A lysine on one strand of a GrlR family regulatory protein from Salmonella enterica offers a positive charge at a site otherwise rich in valines and aromatic rings. This protein is the target, and the binder is a 116-residue nanobody.

Target sequence: MKDGIYTVVFKSNLQSVGEGIVVVNRGMIHGADIAFTIRGKITHPVMELDVHYYNQDIPSVLGMKEDYSLEMHCREREEGHYHFYGHVKGEPSLKLDAYAVYINSILK

Starting nanobody: QVQLVESGGGLVQPGGRLRLSCAASGFTGTPLITQWYRQSPGTERELVAAILKRGGQTDYGDSVKGRFTISRDNAKTTVYLEMNSLKPEDTATYYCSAGLDRREYWGRGTQVTVSS

The predicted pose of the binder on its target:
């Protein structure tokens, strides 16, 4: 996954949809939306992403009420297009799909 | 009230073509993502195609890439799925979904049958 700034649309199997921004830099991913931050190391075949729930006024797309981790797989669809899919760690019935699209480079 | 209505399904011979439509009403704007899914009896629902609001980016399932095309009209009220080179394996109920206002909405589905 090339370094850059990505827009992300994500949806859960609880019929919730959201959007956010992530930054990929040297194999690390950092991101946020209006309720959560996300941080992790990009690894294959599975990565673990830490989610911090900083804005409790906004309901979670996964129904979670506190911090959690995601176990996510990633596949490249086209250059700059990535599909992340997985679930909450320890809760395999809580599934998430995310579509990341490259939108800009990072400054050097 | 938000409503999605699929149309354009039917019976077609192998190698044929169909165009599915997903007409949206009651939406306050263009959905963040609109998708086509399909499901055959005894299987899990499978993503067929997606179109994103931002930049109009598209994505496809591996089994349909190169044969199917998702598009959105200028008024952004209808999303289409052009299906070419249809195979018996494409037989399924096709569902439209759309994400807006932190919610996902679904249509009732349209049947596509590919058989000689």

All structures and changes in binding are computed predictions, and none is confirmed by measurement. Residues are numbered sequentially along each chain, without an antibody numbering scheme.

At the start, the target's Lys11 forms hydrogen bonds with the binder's Gln35 and Tyr37 and a salt bridge with its Glu104. CDR1 covers the target's Val9, CDR2 reaches from Thr7 and Glu19 to Arg77 and His81, and CDR3 pairs with the backbone at Gln15 and Val17. This design begins as the current lead.

Round 1 tests L100A in CDR3, where Leu100 has no stable contact with the target. Predicted binding under L100A is preserved, and the swap is not kept. Alanine makes no contact either, so the larger side chain seems to add little here.

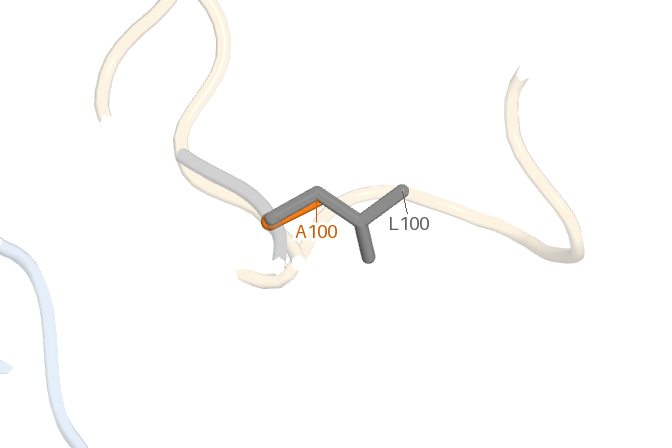
L100A, with no target residue near enough to draw; close-ups show the old side chain in gray, the new in orange and target residues in blue. Only one of the repeated predictions is pictured each time, with dashes for its possible hydrogen bonds; the description keeps to bonds found in a majority of the models.

Round 2 combines R102G and R103K in CDR3. Arg102 pairs its backbone with the target's Val17, rests against Ile58 and hydrogen-bonds to the Pro59 backbone, while Arg103 only grazes Gln15 and Val17. The predicted effect on binding is neutral, and the current lead stands. Gly102 retains just the backbone pairing, and Lys103 stays as peripheral as arginine. The main chain probably supplies what matters at position 102.

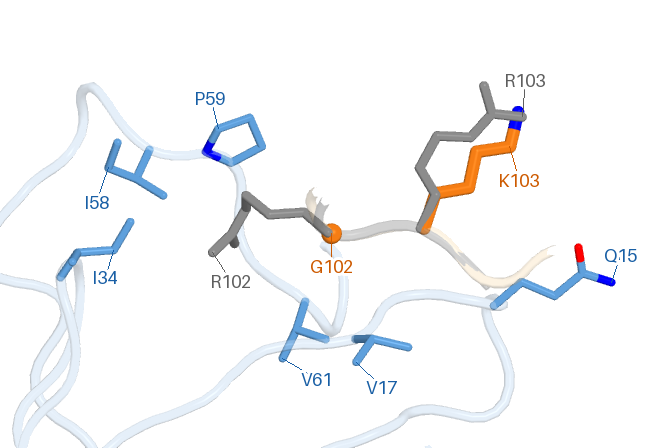
R102G and R103K beside the target's Gln15, Val17, Ile58 and Pro59.

Round 3 makes K53N and Q57Y in CDR2. Lys53 has no lasting target contact, and Gln57 lies against the target's His81 and hydrogen-bonds to it. With both swaps in the sequence, affinity is expected to be much higher, and this design becomes the current lead. Asn53 stays out of contact, but Tyr57 spreads across the target's His81, Tyr99 and Val101, and the binder's Gly55 gains a backbone hydrogen bond to His81. A broad ring plausibly suits this aromatic and nonpolar patch, although the round does not separate the two swaps.

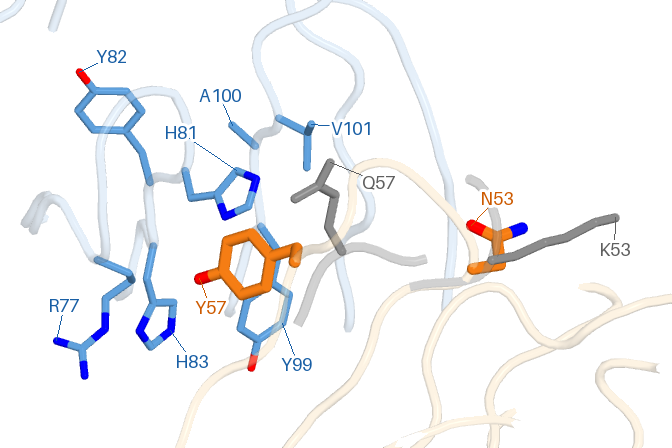
Q57Y and K53N, with the target's His81, Tyr99 and Val101.

Round 4 pairs G29S in CDR1 with L100A in CDR3, neither original residue having a persistent target contact. According to the model, the pair likely enhances binding, and both swaps enter the current lead. The new residues also stay off the target, and the binder's Gln35 loses a hydrogen bond that it had formed with the target's Tyr99, so contacts do not explain the gain. Serine may restrain the loop, but G29S is not tested alone.

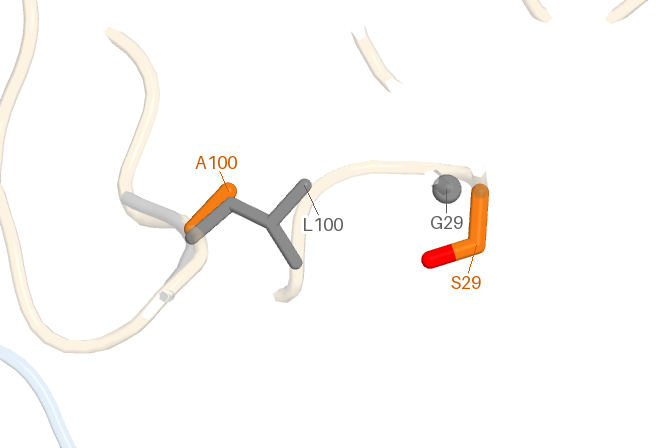
G29S and L100A, with no target residue close enough to show.

Round 5 tests Y57N, replacing the ring that covers the target's His81, Tyr99 and Val101. Modelled binding is impaired, and tyrosine stays. Asn57 touches His81 and Val101 and finds a hydrogen bond to the target's Glu78, but it misses Tyr99, and the binder's Gly55 loses its bond to His81. The new polar contact apparently cannot repay these losses.

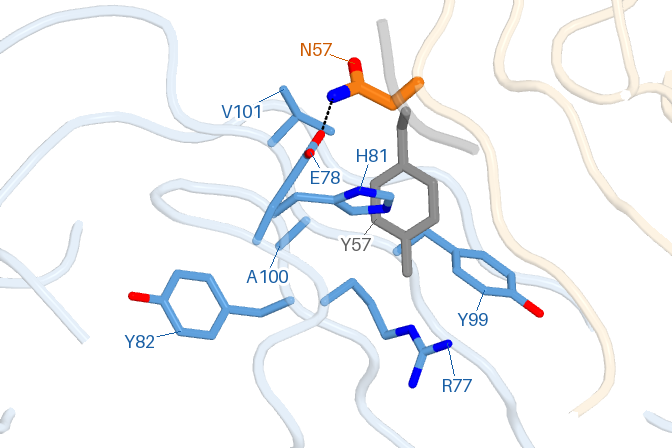
Y57N among the target's Glu78, His81, Tyr99 and Val101.

Round 6 combines I33V in CDR1 with R103K in CDR3. Ile33 sits against the target's Val9 and Tyr99, and Arg103 brushes Gln15 and Val17. Judged against the current lead, the computed effect is a reduction in binding, and neither swap is kept. Val33, one carbon smaller, no longer reaches Tyr99, while Lys103 remains marginal. The lost nonpolar contact is the likelier cause, though it is not isolated.

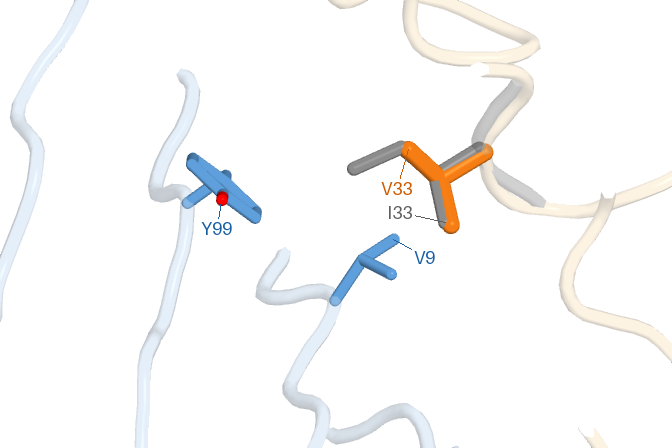
I33V next to the target's Val9 and Tyr99.

Round 7 makes Y57W at the tyrosine resting on the target's His81, Tyr99 and Val101. Once tryptophan is in place, predicted affinity is lower, and the current lead is unchanged. Trp57 keeps those partners and adds Arg77, but the binder's Gly55 loses its bond to His81 and its Arg54 no longer lies against Thr7. The larger ring may unsettle the rest of CDR2.

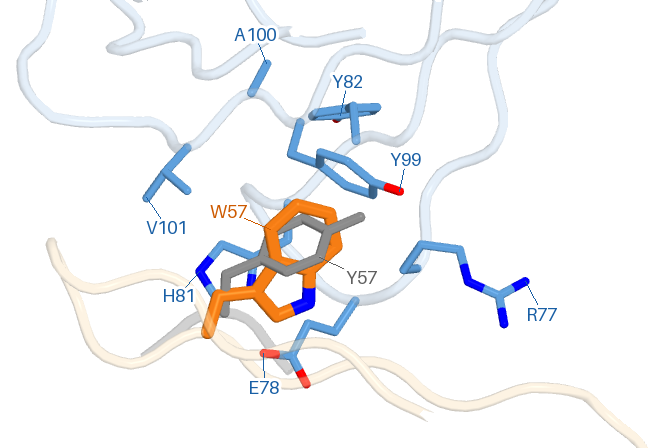
Y57W with the target's Arg77, His81, Tyr99 and Val101.

Round 8 introduces L32I in CDR1 and L52P in CDR2. Leu32 touches the target's Val9 and Glu19, and Leu52 touches Val9 and Tyr99. The model suggests that the pair diminishes binding, so both leucines remain. Ile32 extends its contacts to Val17 and Gly18, and the binder's Gln35 regains its hydrogen bond to Tyr99, yet Pro52 loses Val9. Proline could also strain the CDR2 backbone, but either swap may be responsible.

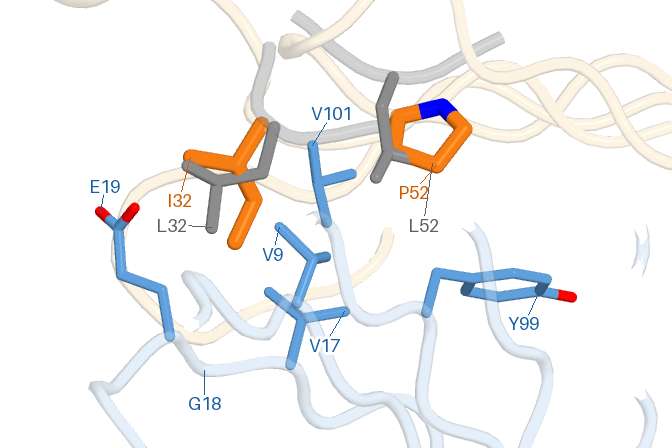
L32I and L52P around the target's Val9, Val17, Gly18, Glu19 and Tyr99.

Round 9 tests T30I in CDR1, where Thr30 holds no regular contact with the target. Predicted binding is improved, and the swap joins the current lead. Ile30 makes no stable contact itself, but the binder's Arg54 now also lies against the target's Val9. The benefit is presumably indirect, perhaps through the way CDR1 and CDR2 settle together.

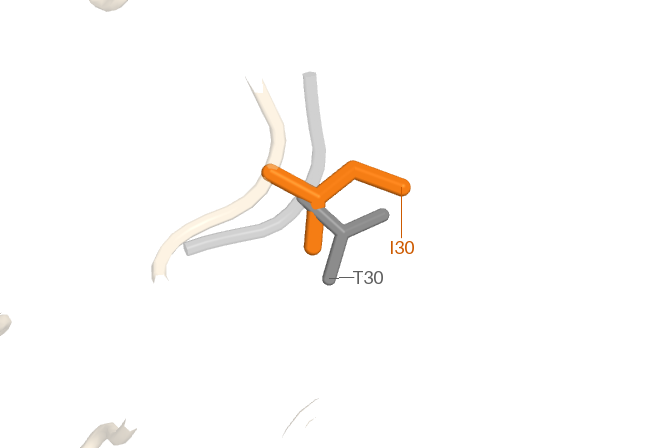
T30I, with no target residue within drawing range.

Round 10 makes Y57L, exchanging the aromatic side chain on the target's His81, Tyr99 and Val101 for a branched aliphatic one. The modelled effect is a large reduction in binding, and the swap is discarded. Leu57 misses Tyr99, and the binder's Arg54 loses its hydrogen bond to Thr7 along with its packing against Thr7 and Val9. Hydrophobicity alone appears insufficient to seat this loop.

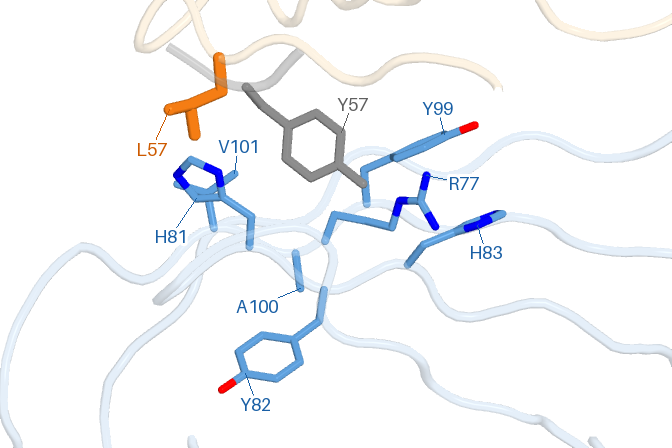
Y57L facing the target's His81, Tyr99 and Val101.

Round 11 tests R102M. In the current lead, Arg102 hydrogen-bonds to the backbones of the target's Val17 and Pro59. With methionine in the sequence, affinity is expected to be about the same, and arginine is retained. Met102 gives up the Pro59 bond but keeps the main-chain pairing with Val17, again suggesting that the positive charge is dispensable.

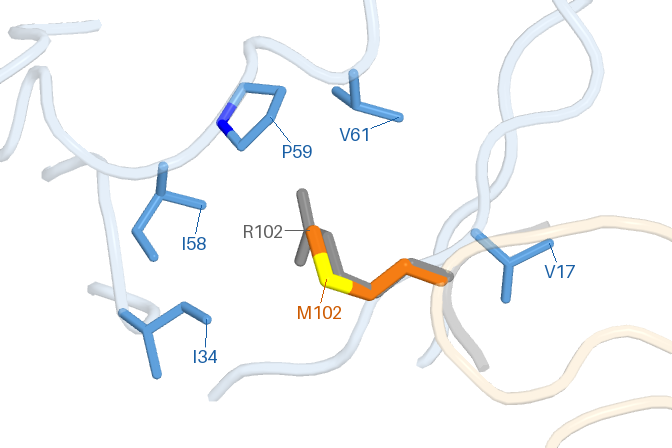
R102M near the target's Val17, Ile58 and Pro59.

Round 12 combines G56K and D59R in CDR2. Gly56 only skims the target's His81, whereas Asp59 lies against Arg77 and forms a salt bridge with it. From what the model says, the pair likely diminishes binding greatly, and neither swap is kept. The binder cannot be placed reliably, so its new contacts are unknown. Arg59 would be expected to repel the target's Arg77, and Lys56 may cost the loop needed flexibility, but their shares cannot be separated.

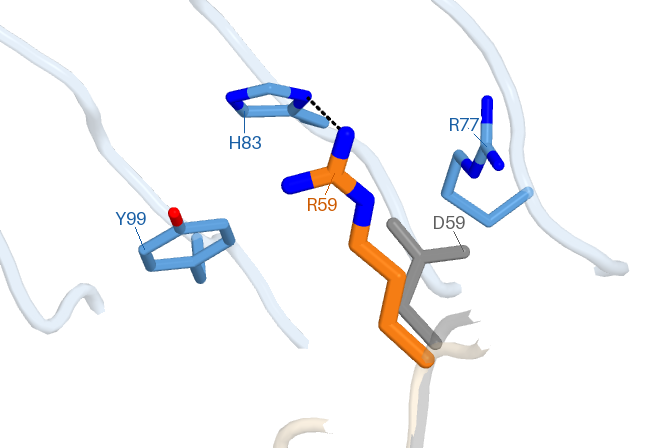
D59R with the target's Arg77, His83 and Tyr99.

Round 13 makes I33Y at the CDR1 isoleucine touching the target's Val9 and Tyr99. Computed binding is impaired, and isoleucine stays. Tyr33 keeps Val9 but trades Tyr99 for Lys11 and Val17, while the binder's Leu52 and Arg54 both lose Val9. Valine also misses Tyr99 from this position, so isoleucine's size and shape seem well matched to the space.

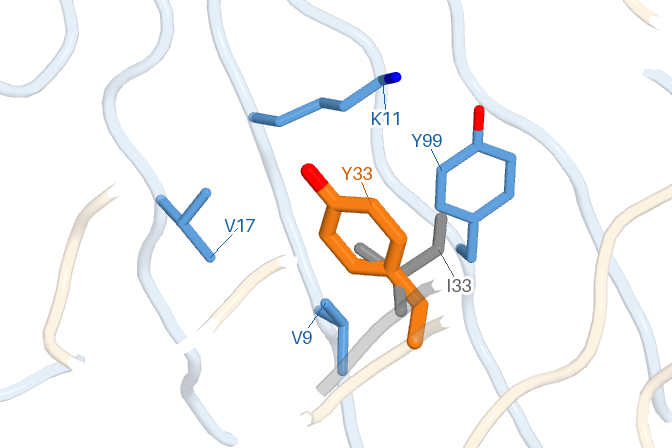
I33Y among the target's Val9, Lys11, Val17 and Tyr99.

Round 14 tests R102Y at the arginine bonded to the backbones of the target's Val17 and Pro59. The predicted effect is neutral, leaving the current lead in place. Tyr102 preserves the Val17 pairing and exchanges the Pro59 bond for contact with the target's Ile34. Very different side chains thus seem acceptable while the backbone pairing holds.

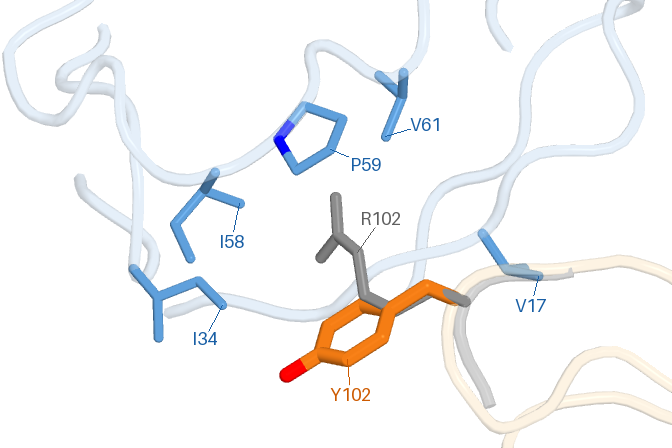
R102Y beside the target's Val17, Ile34 and Pro59.

Round 15 combines Y57M and R102Y. Tyr57 covers the target's His81, Tyr99 and Val101, and Arg102 bonds to Val17 and Pro59. With both swaps present, predicted affinity is much lower, and neither is adopted. Tyr102 behaves as before, and Met57 keeps tyrosine's partners while adding Arg77. The binder's Asp59 gains contact with Tyr99 and its Tyr60 a backbone hydrogen bond to Arg77, but its Arg54 leaves Thr7 and Val9. Since R102Y alone is neutral, methionine is the probable cause.

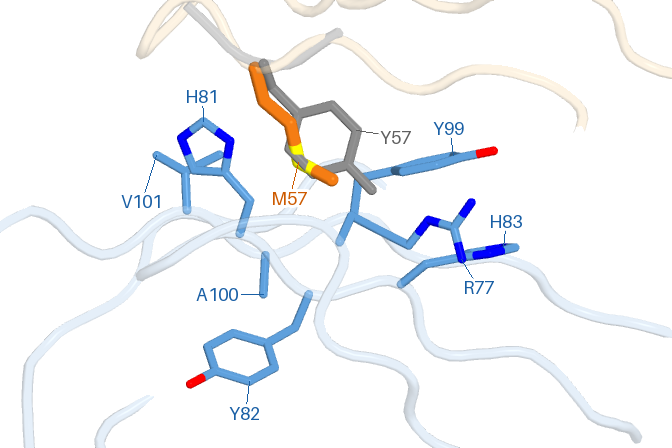
Y57M with the target's Arg77, His81, Tyr99 and Val101.

Round 16 tests Y57M by itself, again replacing the ring on the target's His81, Tyr99 and Val101. The model indicates that it likely diminishes binding sharply, and the current lead stands. Met57 once more touches these residues and Arg77, and the binder's Asp59 reaches Tyr99, while its Arg54 loses Thr7 and Val9. Methionine therefore suffices for a large predicted loss. A flexible chain can reach the same partners, but it may not hold CDR2 in position as tyrosine does.

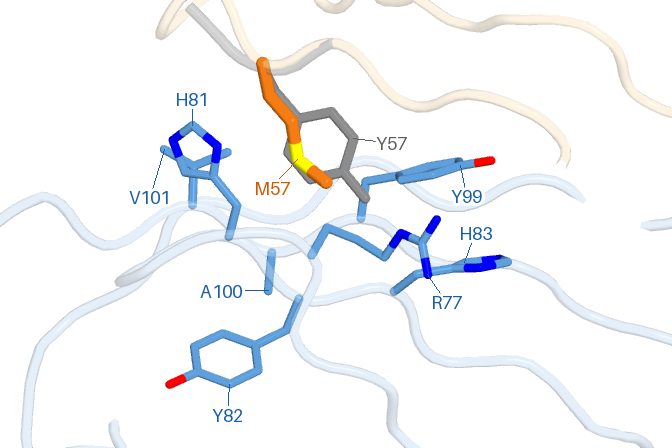
Y57M against the target's Arg77, His81, Tyr99 and Val101.

The best design overall is the one from round 9, which carries G29S, T30I, K53N, Q57Y and L100A. It has a confidently modelled interface and is predicted to bind far better than the starting nanobody.

Final sequence: QVQLVESGGGLVQPGGRLRLSCAASGFTSIPLITQWYRQSPGTERELVAAILNRGGYTDYGDSVKGRFTISRDNAKTTVYLEMNSLKPEDTATYYCSAGADRREYWGRGTQVTVSS

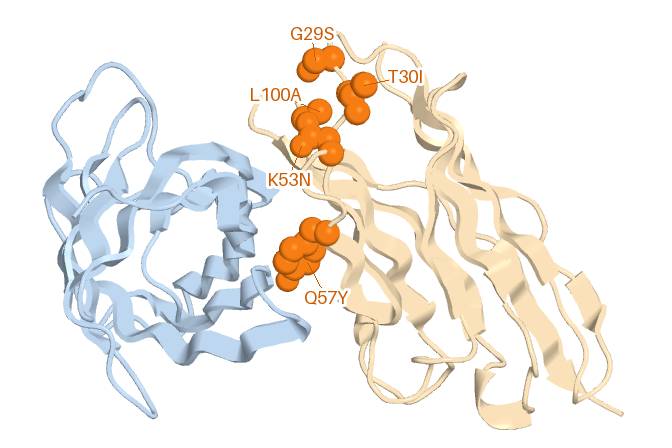
The final complex, with the target in pale blue, the binder in pale orange and side chains that differ from the start as orange spheres.

Against this target, the predictions favor tyrosine at binder position 57, covering the target's His81, Tyr99 and Val101, over smaller polar, aliphatic or bulkier aromatic residues. They favor medium-sized nonpolar side chains around the target's Val9, supplied by Leu32, Ile33 and Leu52, with Ile33 and Leu52 also reaching Tyr99. Ile30, and Ser29 together with Ala100, appear to help without direct contact.

Around this core, the favored design meets each of the target's key charges with a complementary partner: Glu104 for Lys11, aided by Gln35 and Tyr37; Arg54 for Glu19; and Asp59 for Arg77. Of these binder residues, only Asp59 is varied, and never alone. CDR3 pairs its backbone with the target's Gln15 and Val17, leaving the side chain at position 102 fairly free.

The predictions argue against shrinking or enlarging Ile33 and against swaps that draw the binder's Arg54 away from Thr7 and Val9, even when they add contacts elsewhere. On evidence from paired swaps only, they also discourage proline at binder position 52 and added positive charge in CDR2 near the target's Arg77, which already has the binder's Lys65 close by.